A two-helix minibinder against a LysR family substrate-binding protein

The surface covered by the binder was a stretch of beta strands, a neighbouring helix and several loops, including the tail at the end of the chain. It belonged to the substrate-binding protein of a LysR family transcriptional regulator from Lactobacillus amylovorus. All structures and binding outcomes here were computed, and none was measured.

Target sequence: MNVLFTVASPLISKIILRMQEVLPNISLNIHQKNSFAKDLEQFDFIISTAKIPNFNSIPITTEELLIGAKKGILPNKDFIELKDLEKYIFVGLDKETELQQTIDQFLMAHKIKLNYQYQSDEPATVRQLIASGIGIGFIPAISWQDFETKNITKAHIYPEAPRRTIYLNSPHHNLTDTQRLFSNEIANVFLQERDATTKYLLI

Starting binder, 75 residues: MKKKEIKEIFKRFYGKLMNLIGELKEVAEFIAEAKKKEKFYKFYLKIILSILEDMEKLLKDYKKFLFKVLKEIKK

Folding the sequences together gives this model.
Amino acid sequence: MNVLFTVASPLISKIILRMQEVLPNISLNIHQKNSFAKDLEQFDFIISTAKIPNFNSIPITTEELLIGAKKGILPNKDFIELKDLEKYIFVGLDKETELQQTIDQFLMAHKIKLNYQYQSDEPATVRQLIASGIGIGFIPAISWQDFETKNITKAHIYPEAPRRTIYLNSPHHNLTDTQRLFSNEIANVFLQERDATTKYLLI
Amino acid sequence: MKKKEIKEIFKRFYGKLMNLIGELKEVAEFIAEAKKKEKFYKFYLKIILSILEDMEKLLKDYKKFLFKVLKEIKK
């Protein structure tokens, strides 16, 4: 089974472990390259933030984008004011990535221009740079939950934050029993991750 | 309790509540586009229940805080 993750790569290990439990005999080929090579139809499933033309696209989660920062950088650990974002050095992904495109649309809508002093085409590098404290960055609340260290704050953006929807896409209208089980268990992993996110303790 | 601290807790509460409202709005749209016989219809209802449970916890926690503040102002 061929699966492309254009987003949510930090959840891949949890998805594999779940599939090993439910579908122990399945072979998985996991792809994370966001190259728009032809042959999107070679994938049984594509996890993305955009619906794919002529695919069966099913929304499986919606998530807030937070501000991630090394502990001590933000004056408040739980929120940052939208008007204050311009005061910080930012770490970001390449402009062509789906996550950065969502962020850029939000910033444009609010007429905010950020200092992206550090950029990488690799999400793991962006996470490492944020953890180092060299800059702050946008982090998805659910799909990047594994990016949880005692050294990081994850702040809500007040009064408004960007959101994204993650779609499960398939070129097939009629799934096999194996494909149907796989789709259900991916959706369940996202729900489990949503339920495991930040406690709603105010104090 | 300082006035600054009360304002910060309100902003924290507001941010978390607006996230849950945003989530609820999006999932309501997923349900509206889905048909009842589709497998994911039940999945979306489960998400709604999770959102409601989180909202209940958040509201309860903020109410507890407000009662504490009001008790301290009672002089």

Each mutant was built on the best design so far and compared with it. Every swap was in the binder.

The first mutant changed glutamate 23 to asparagine and leucine 58 to aspartate. Glu23, in the first helix, had lain against target Thr62 and formed a salt bridge with target Arg194, while Leu58, in the second, had rested on target Tyr200. By the model's reckoning, this was a far weaker binder. No reliable pose emerged, so new contacts could not be read. Losing a charge pair and a hydrophobic contact together may have been too much.

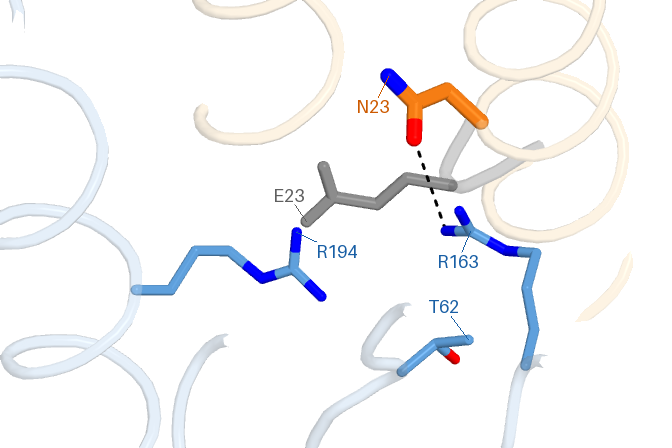
Glutamate 23 to asparagine beside target Thr62, Arg163 and Arg194, with the old side chain gray, the new one orange and target residues blue. These views use one predicted model apiece and draw its polar contacts as dashes; the text counts only contacts that most of the models share.

The next mutant changed leucine 58 to phenylalanine and aspartate 61 to glycine. Leu58 had contacted target Tyr200, and Asp61 had only grazed the tail from Tyr200 to Ile203. Predicted binding fell sharply, and again the binder could not be placed with confidence. The ring may have fitted poorly, or the flexible glycine may have loosened the helix.

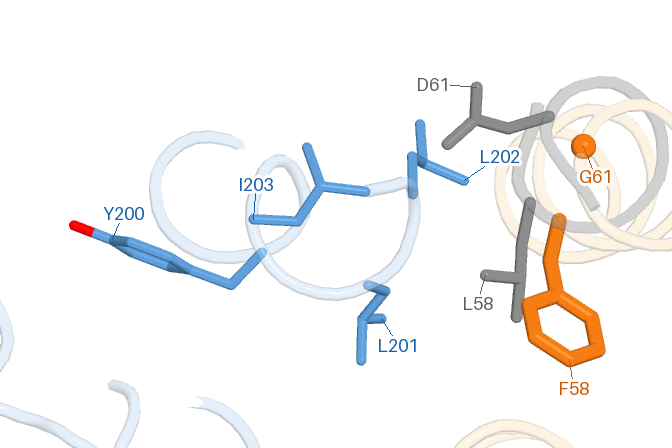
Leucine 58 to phenylalanine and aspartate 61 to glycine near target Tyr200, Leu201, Leu202 and Ile203.

Phenylalanine 30 to tyrosine was paired with lysine 39 to glutamate. Phe30 had covered target Pro59, Thr62 and Thr165, and Lys39 had sat near the like charge of target Arg180. The computed outcome was a loss. Tyr30 kept the packing and added a hydrogen bond to Thr165, and Glu39 formed a salt bridge with Arg180. These favourable-looking contacts did not explain the result, although binder Glu23 did lose its packing on target Arg194.

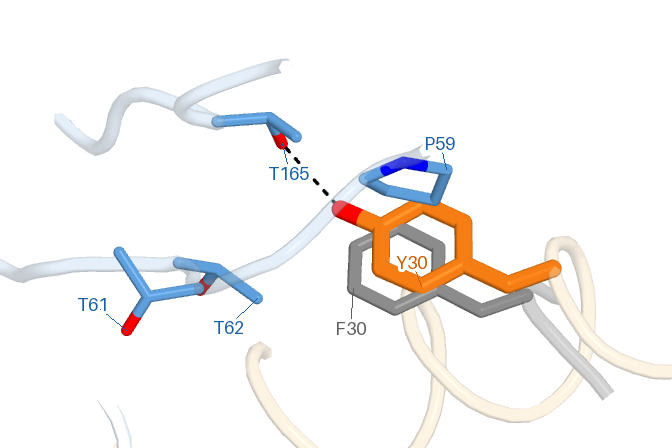
Phenylalanine 30 to tyrosine beside target Pro59, Thr61, Thr62 and Thr165.

In the second helix, one mutant combined phenylalanine 40 to methionine with serine 50 to lysine. Phe40 had touched target Ile58 and Ala187, and Ser50 had hydrogen-bonded to target Asp195. The model judged it a stronger binder, and both swaps were carried forward. Met40 kept only Ile58, while Lys50 reached target Leu191 and formed a salt bridge with Asp195. The lysine's reach or the methionine's flexibility may have helped, but neither was tested alone.

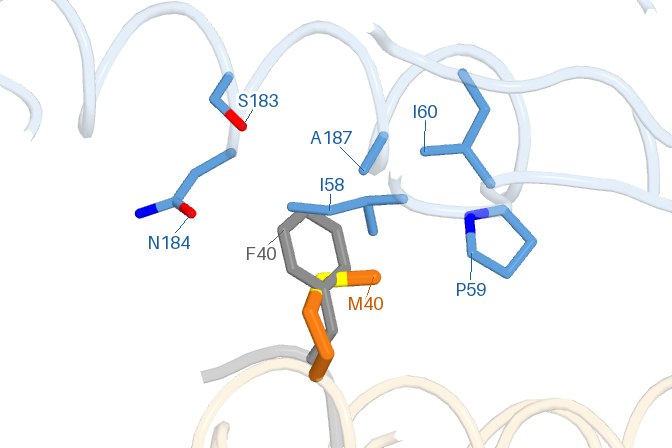
Phenylalanine 40 to methionine among target Ile58, Pro59, Ile60, Ser183, Asn184 and Ala187.

Phenylalanine 43 to isoleucine altered a residue that had leaned on Ala187 and Leu191 of the target helix. Predicted binding went down. Ile43 still touched Ala187 but no longer Leu191, suggesting that the shorter, branched side chain could not span this hydrophobic patch.

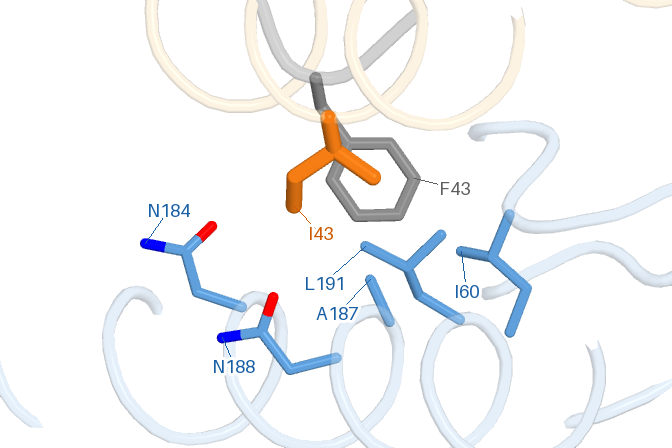
Phenylalanine 43 to isoleucine near target Ile60, Asn184, Ala187, Asn188 and Leu191.

Glycine 15 to alanine added a methyl group where the first helix had only brushed target His156. The modelled result was a gain, and the swap was kept. Ala15 packed against His156, and binder Glu26 picked up a hydrogen bond to target Thr62 and a salt bridge to target Arg163. The methyl probably filled a small gap, and alanine also suits a helix better than glycine does.

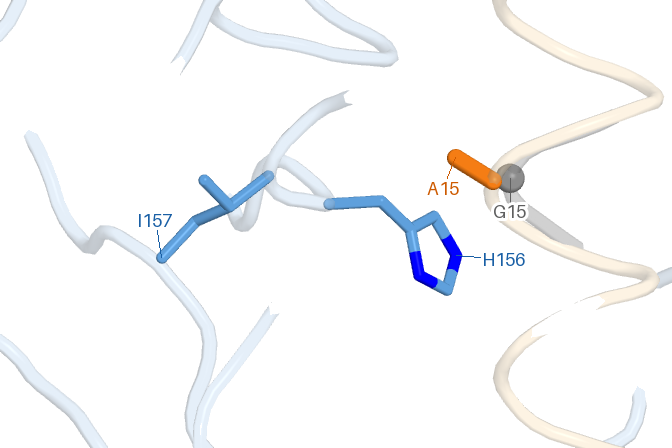
Glycine 15 to alanine beside target His156 and Ile157.

Next door came lysine 16 to tryptophan, whose lysine had also lain against target His156. By the model's estimate, the mutant bound about as well as the best design so far, and it was not adopted. Trp16 hydrogen-bonded to His156 and spread over target Tyr200, Leu201 and Leu202, while binder Glu26 lost its two new interactions. Covering more of the tail evidently brought no net benefit.

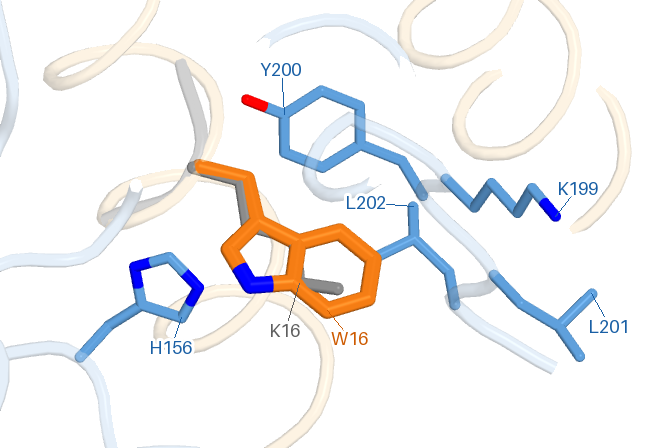
Lysine 16 to tryptophan near target His156, Lys199, Tyr200, Leu201 and Leu202.

Phenylalanine 10 to tryptophan was combined with glutamate 23 to asparagine. Phe10 had hardly reached target Tyr158, whereas Glu23 had contacted target Thr62 and paired with Arg194. Computed binding dropped steeply. Trp10 stayed at the margin, and Asn23 hydrogen-bonded to target Thr62 and Arg163 but left Arg194. Binder Ala15 also slipped off target His156. Losing the Arg194 contact was a plausible cause, though the tryptophan could not be cleared.

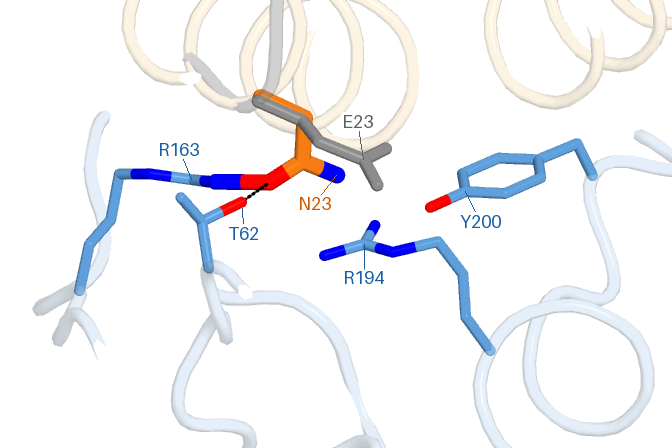
Glutamate 23 to asparagine near target Thr62, Arg163, Arg194 and Tyr200.

Another mutant changed leucine 20 to isoleucine and phenylalanine 43 to tryptophan. Leu20 had scarcely touched target Arg194, and Phe43 had rested on target Ala187 and Leu191. The predicted outcome was a large loss. Ile20 met target Tyr200 and Trp43 kept both of the old partners, so the contacts offered no explanation. The bulkier ring or the branched isoleucine may have strained the fit.

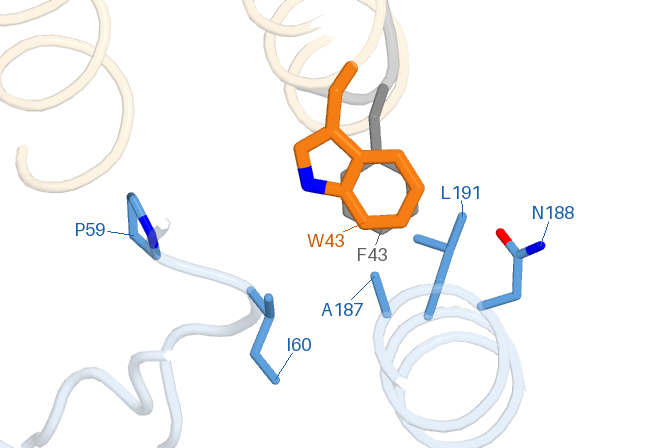
Phenylalanine 43 to tryptophan among target Pro59, Ile60, Ala187, Asn188 and Leu191.

Lysine 11 to histidine replaced a side chain that had run along target Phe79 and Tyr158 and ended in a salt bridge with target Glu81. The model rated this a weaker binder. His11 kept both aromatic neighbours but lost Glu81, and the binder shifted on the target. Histidine is shorter and mostly uncharged, so it probably could not stand in for lysine as an anchor.

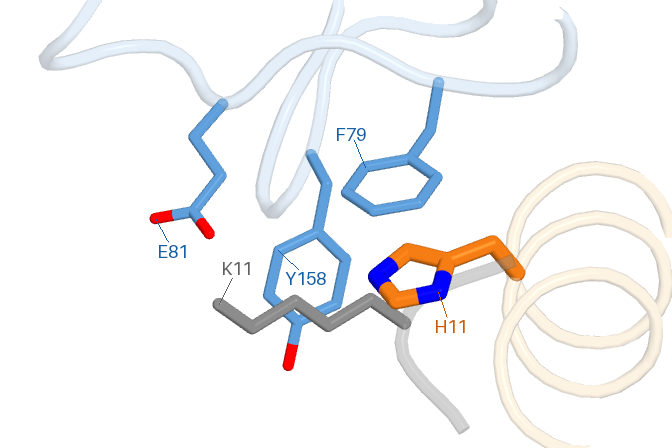
Lysine 11 to histidine beside target Phe79, Glu81 and Tyr158.

Phenylalanine 30 to methionine came with isoleucine 51 to leucine. Phe30 had covered target Pro59, Thr62 and Thr165, while Ile51 had only skimmed target Arg194. Predicted binding stayed about level, and neither swap was kept. Met30 held Pro59 and Thr62 but not Thr165, and Leu51 remained peripheral. A nonpolar side chain without a ring therefore seemed adequate at position 30.

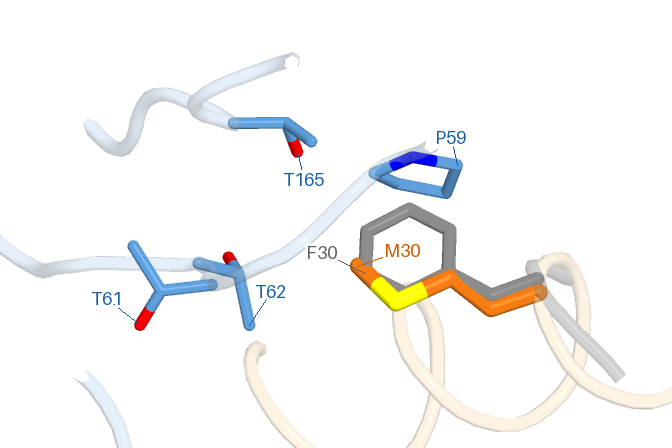
Phenylalanine 30 to methionine beside target Pro59, Thr61, Thr62 and Thr165.

Lysine 11 to methionine was tried with glycine 22 to glutamate. Lys11 had joined target Phe79, Tyr158 and Glu81, and Gly22 had made only slight contact with target Arg163. Against the best design so far, the computed result was a heavy loss. Met11 retained the aromatic contacts without the salt bridge, Glu22 pressed against target Thr62 and Arg163, and the pose moved. The missing positive charge likely contributed, perhaps worsened by crowding at position 22.

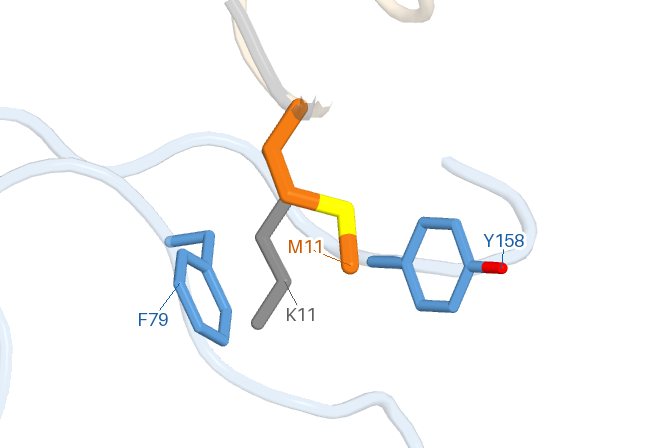
Lysine 11 to methionine near target Phe79 and Tyr158, with the old binder laid onto the new pose.

Lysine 11 to serine was then paired with phenylalanine 65 to tyrosine. Lys11 had the same three target partners, and Phe65 had rested on target Ile203. In the model, this mutant bound more weakly. Ser11 still touched Phe79 and Tyr158, but Tyr65 made no lasting contact with the target. Either swap could have mattered, though all three replacements of Lys11 had given up Glu81 and appeared in poorer designs.

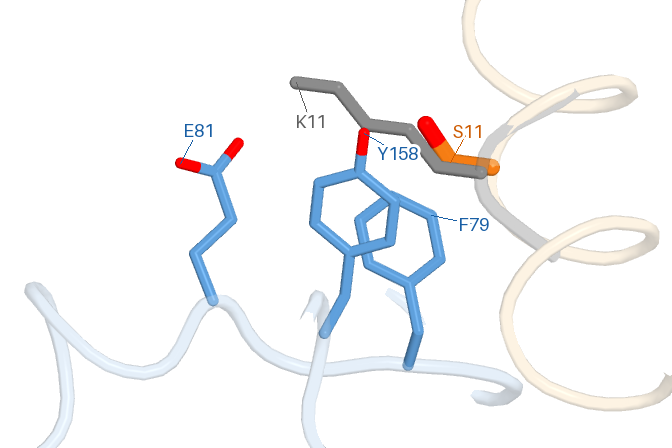
Lysine 11 to serine beside target Phe79, Glu81 and Tyr158.

Lysine 50 to aspartate reversed the charge of a residue that had touched target Leu191 and paired with target Asp195. Modelled binding was essentially unchanged, and the lysine stayed. Asp50 lost both interactions and sat near the like charge of Asp195, so the contacts did not account for this tolerance. The salt bridge seemed dispensable, which cautioned against crediting it for the earlier gain.

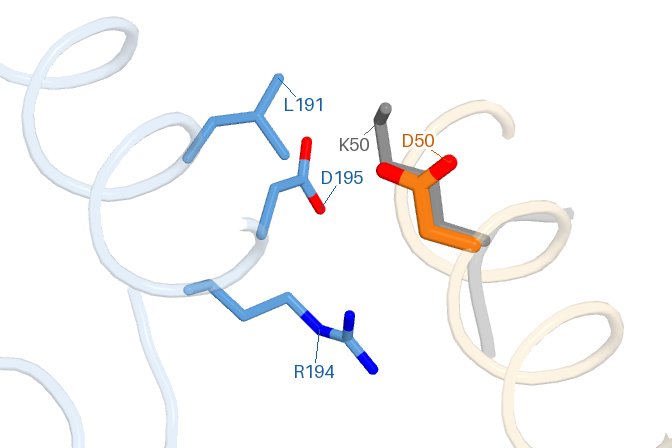
Lysine 50 to aspartate near target Leu191, Arg194 and Asp195.

One mutant joined glutamate 8 to aspartate with lysine 16 to asparagine. Glu8 had lain against target Phe79, and Lys16 against target His156. The predicted outcome was a gain, and both swaps were carried forward. Asp8 kept Phe79, Asn16 packed on and hydrogen-bonded to His156, and binder Asp61 settled against target Leu201. A compact polar residue may have suited position 16, but tryptophan had also hydrogen-bonded to His156 without a gain, and Asp8 may have contributed. Binder Glu26 lost its hydrogen bond and salt bridge, so these appeared inessential.

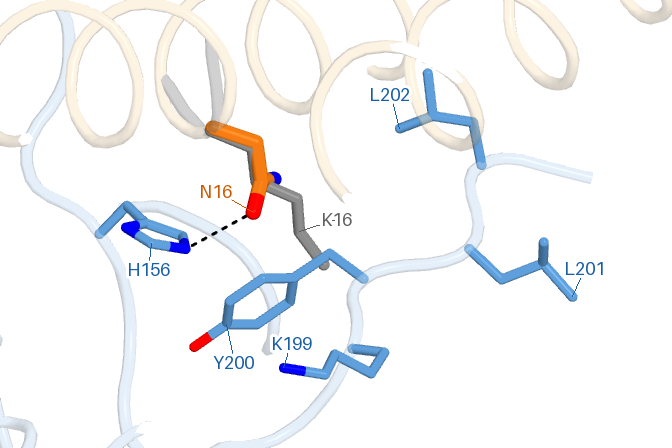
Lysine 16 to asparagine near target His156, Lys199, Tyr200, Leu201 and Leu202.

Glutamate 23 to aspartate shortened by one carbon the side chain that had contacted target Thr62 and Arg194. By the model's reckoning, the mutant was a much weaker binder. Asp23 hydrogen-bonded to Thr62 and formed salt bridges with both target Arg163 and Arg194. Elsewhere, however, binder Asp54 lost its salt bridge to target Lys199, and binder Asp61 left target Leu201. Charge alone was apparently not enough, and glutamate's length may have set the spacing that let the second helix meet the tail.

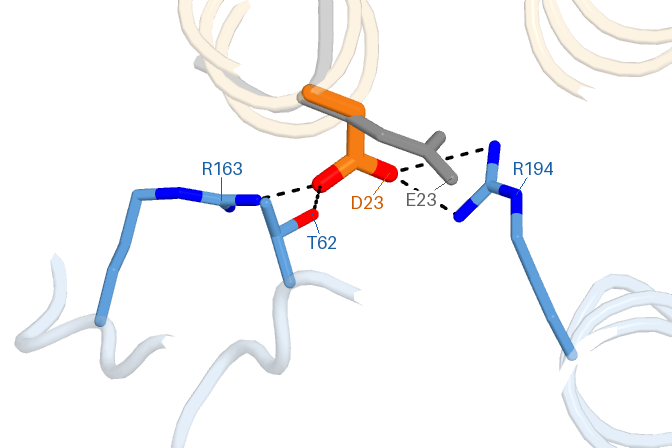
Glutamate 23 to aspartate beside target Thr62, Arg163 and Arg194.

Aspartate 54 to glycine removed a second-helix side chain that had formed salt bridges with target Arg194 and Lys199. Predicted binding fell a long way. Gly54 merely grazed target Tyr200, and binder Glu23 lost its packing on target Thr62. The swap probably cost both an electrostatic anchor and some helix stability.

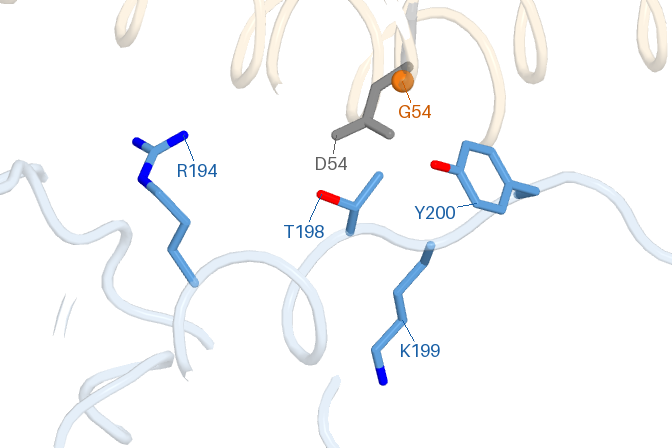
Aspartate 54 to glycine near target Arg194, Thr198, Lys199 and Tyr200.

Isoleucine 9 to threonine was combined with glutamate 23 to aspartate. Ile9 had no consistent target contact by this stage, while Glu23 had touched target Thr62 and paired with Arg194. The computed outcome was a large loss. Thr9 made no consistent contact either, and Asp23 again paired with target Arg163 and Arg194 as the second helix lost its links to Lys199 and Leu201. Since aspartate alone had done the same, it was the likely cause.

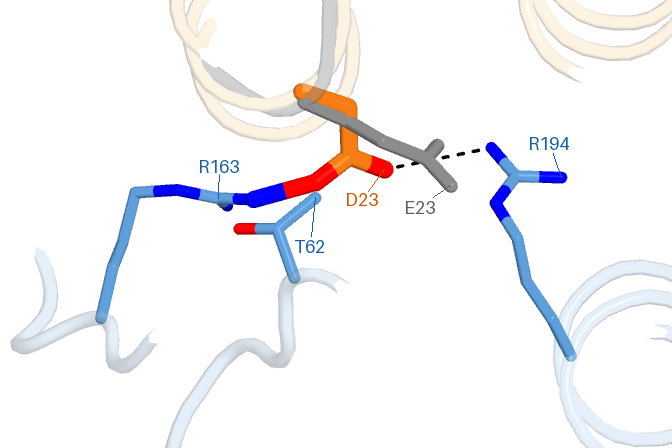
Glutamate 23 to aspartate with target Thr62, Arg163 and Arg194.

The best design overall carried five swaps: glutamate 8 to aspartate, glycine 15 to alanine, lysine 16 to asparagine, phenylalanine 40 to methionine and serine 50 to lysine. It was predicted to bind far better than the starting design, with a confidently modelled interface.

Final binder: MKKKEIKDIFKRFYANLMNLIGELKEVAEFIAEAKKKEKMYKFYLKIILKILEDMEKLLKDYKKFLFKVLKEIKK

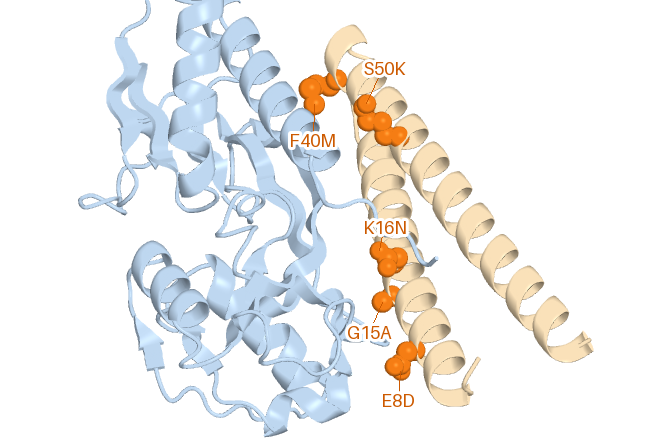
The whole final complex, with the target pale blue, the binder pale orange and side chains that differ from the start as orange spheres.

Taken together, the predictions favoured three charged anchors on the binder: a full-length glutamate at 23 against target Thr62 and Arg194, an aspartate at 54 for target Arg194 and Lys199, and a lysine at 11 running past target Phe79 and Tyr158 to Glu81. They also favoured phenylalanine at 43 across target Ala187 and Leu191, and alanine at 15 against target His156. Asn16 with Asp8, and Met40 with Lys50, were supported only as pairs. Position 30 accepted phenylalanine or methionine over target Pro59, and position 50 tolerated either charge.

The predictions argued against shortening or neutralising Glu23, removing the charge at 11, and putting glycine at 54 or isoleucine at 43. Less certainly, because other swaps came along, they argued against tryptophan at 43 and against replacing Leu58 beside target Tyr200. Extra contacts alone were a poor guide, and the model generally preferred side chains whose length and charge preserved the existing anchors.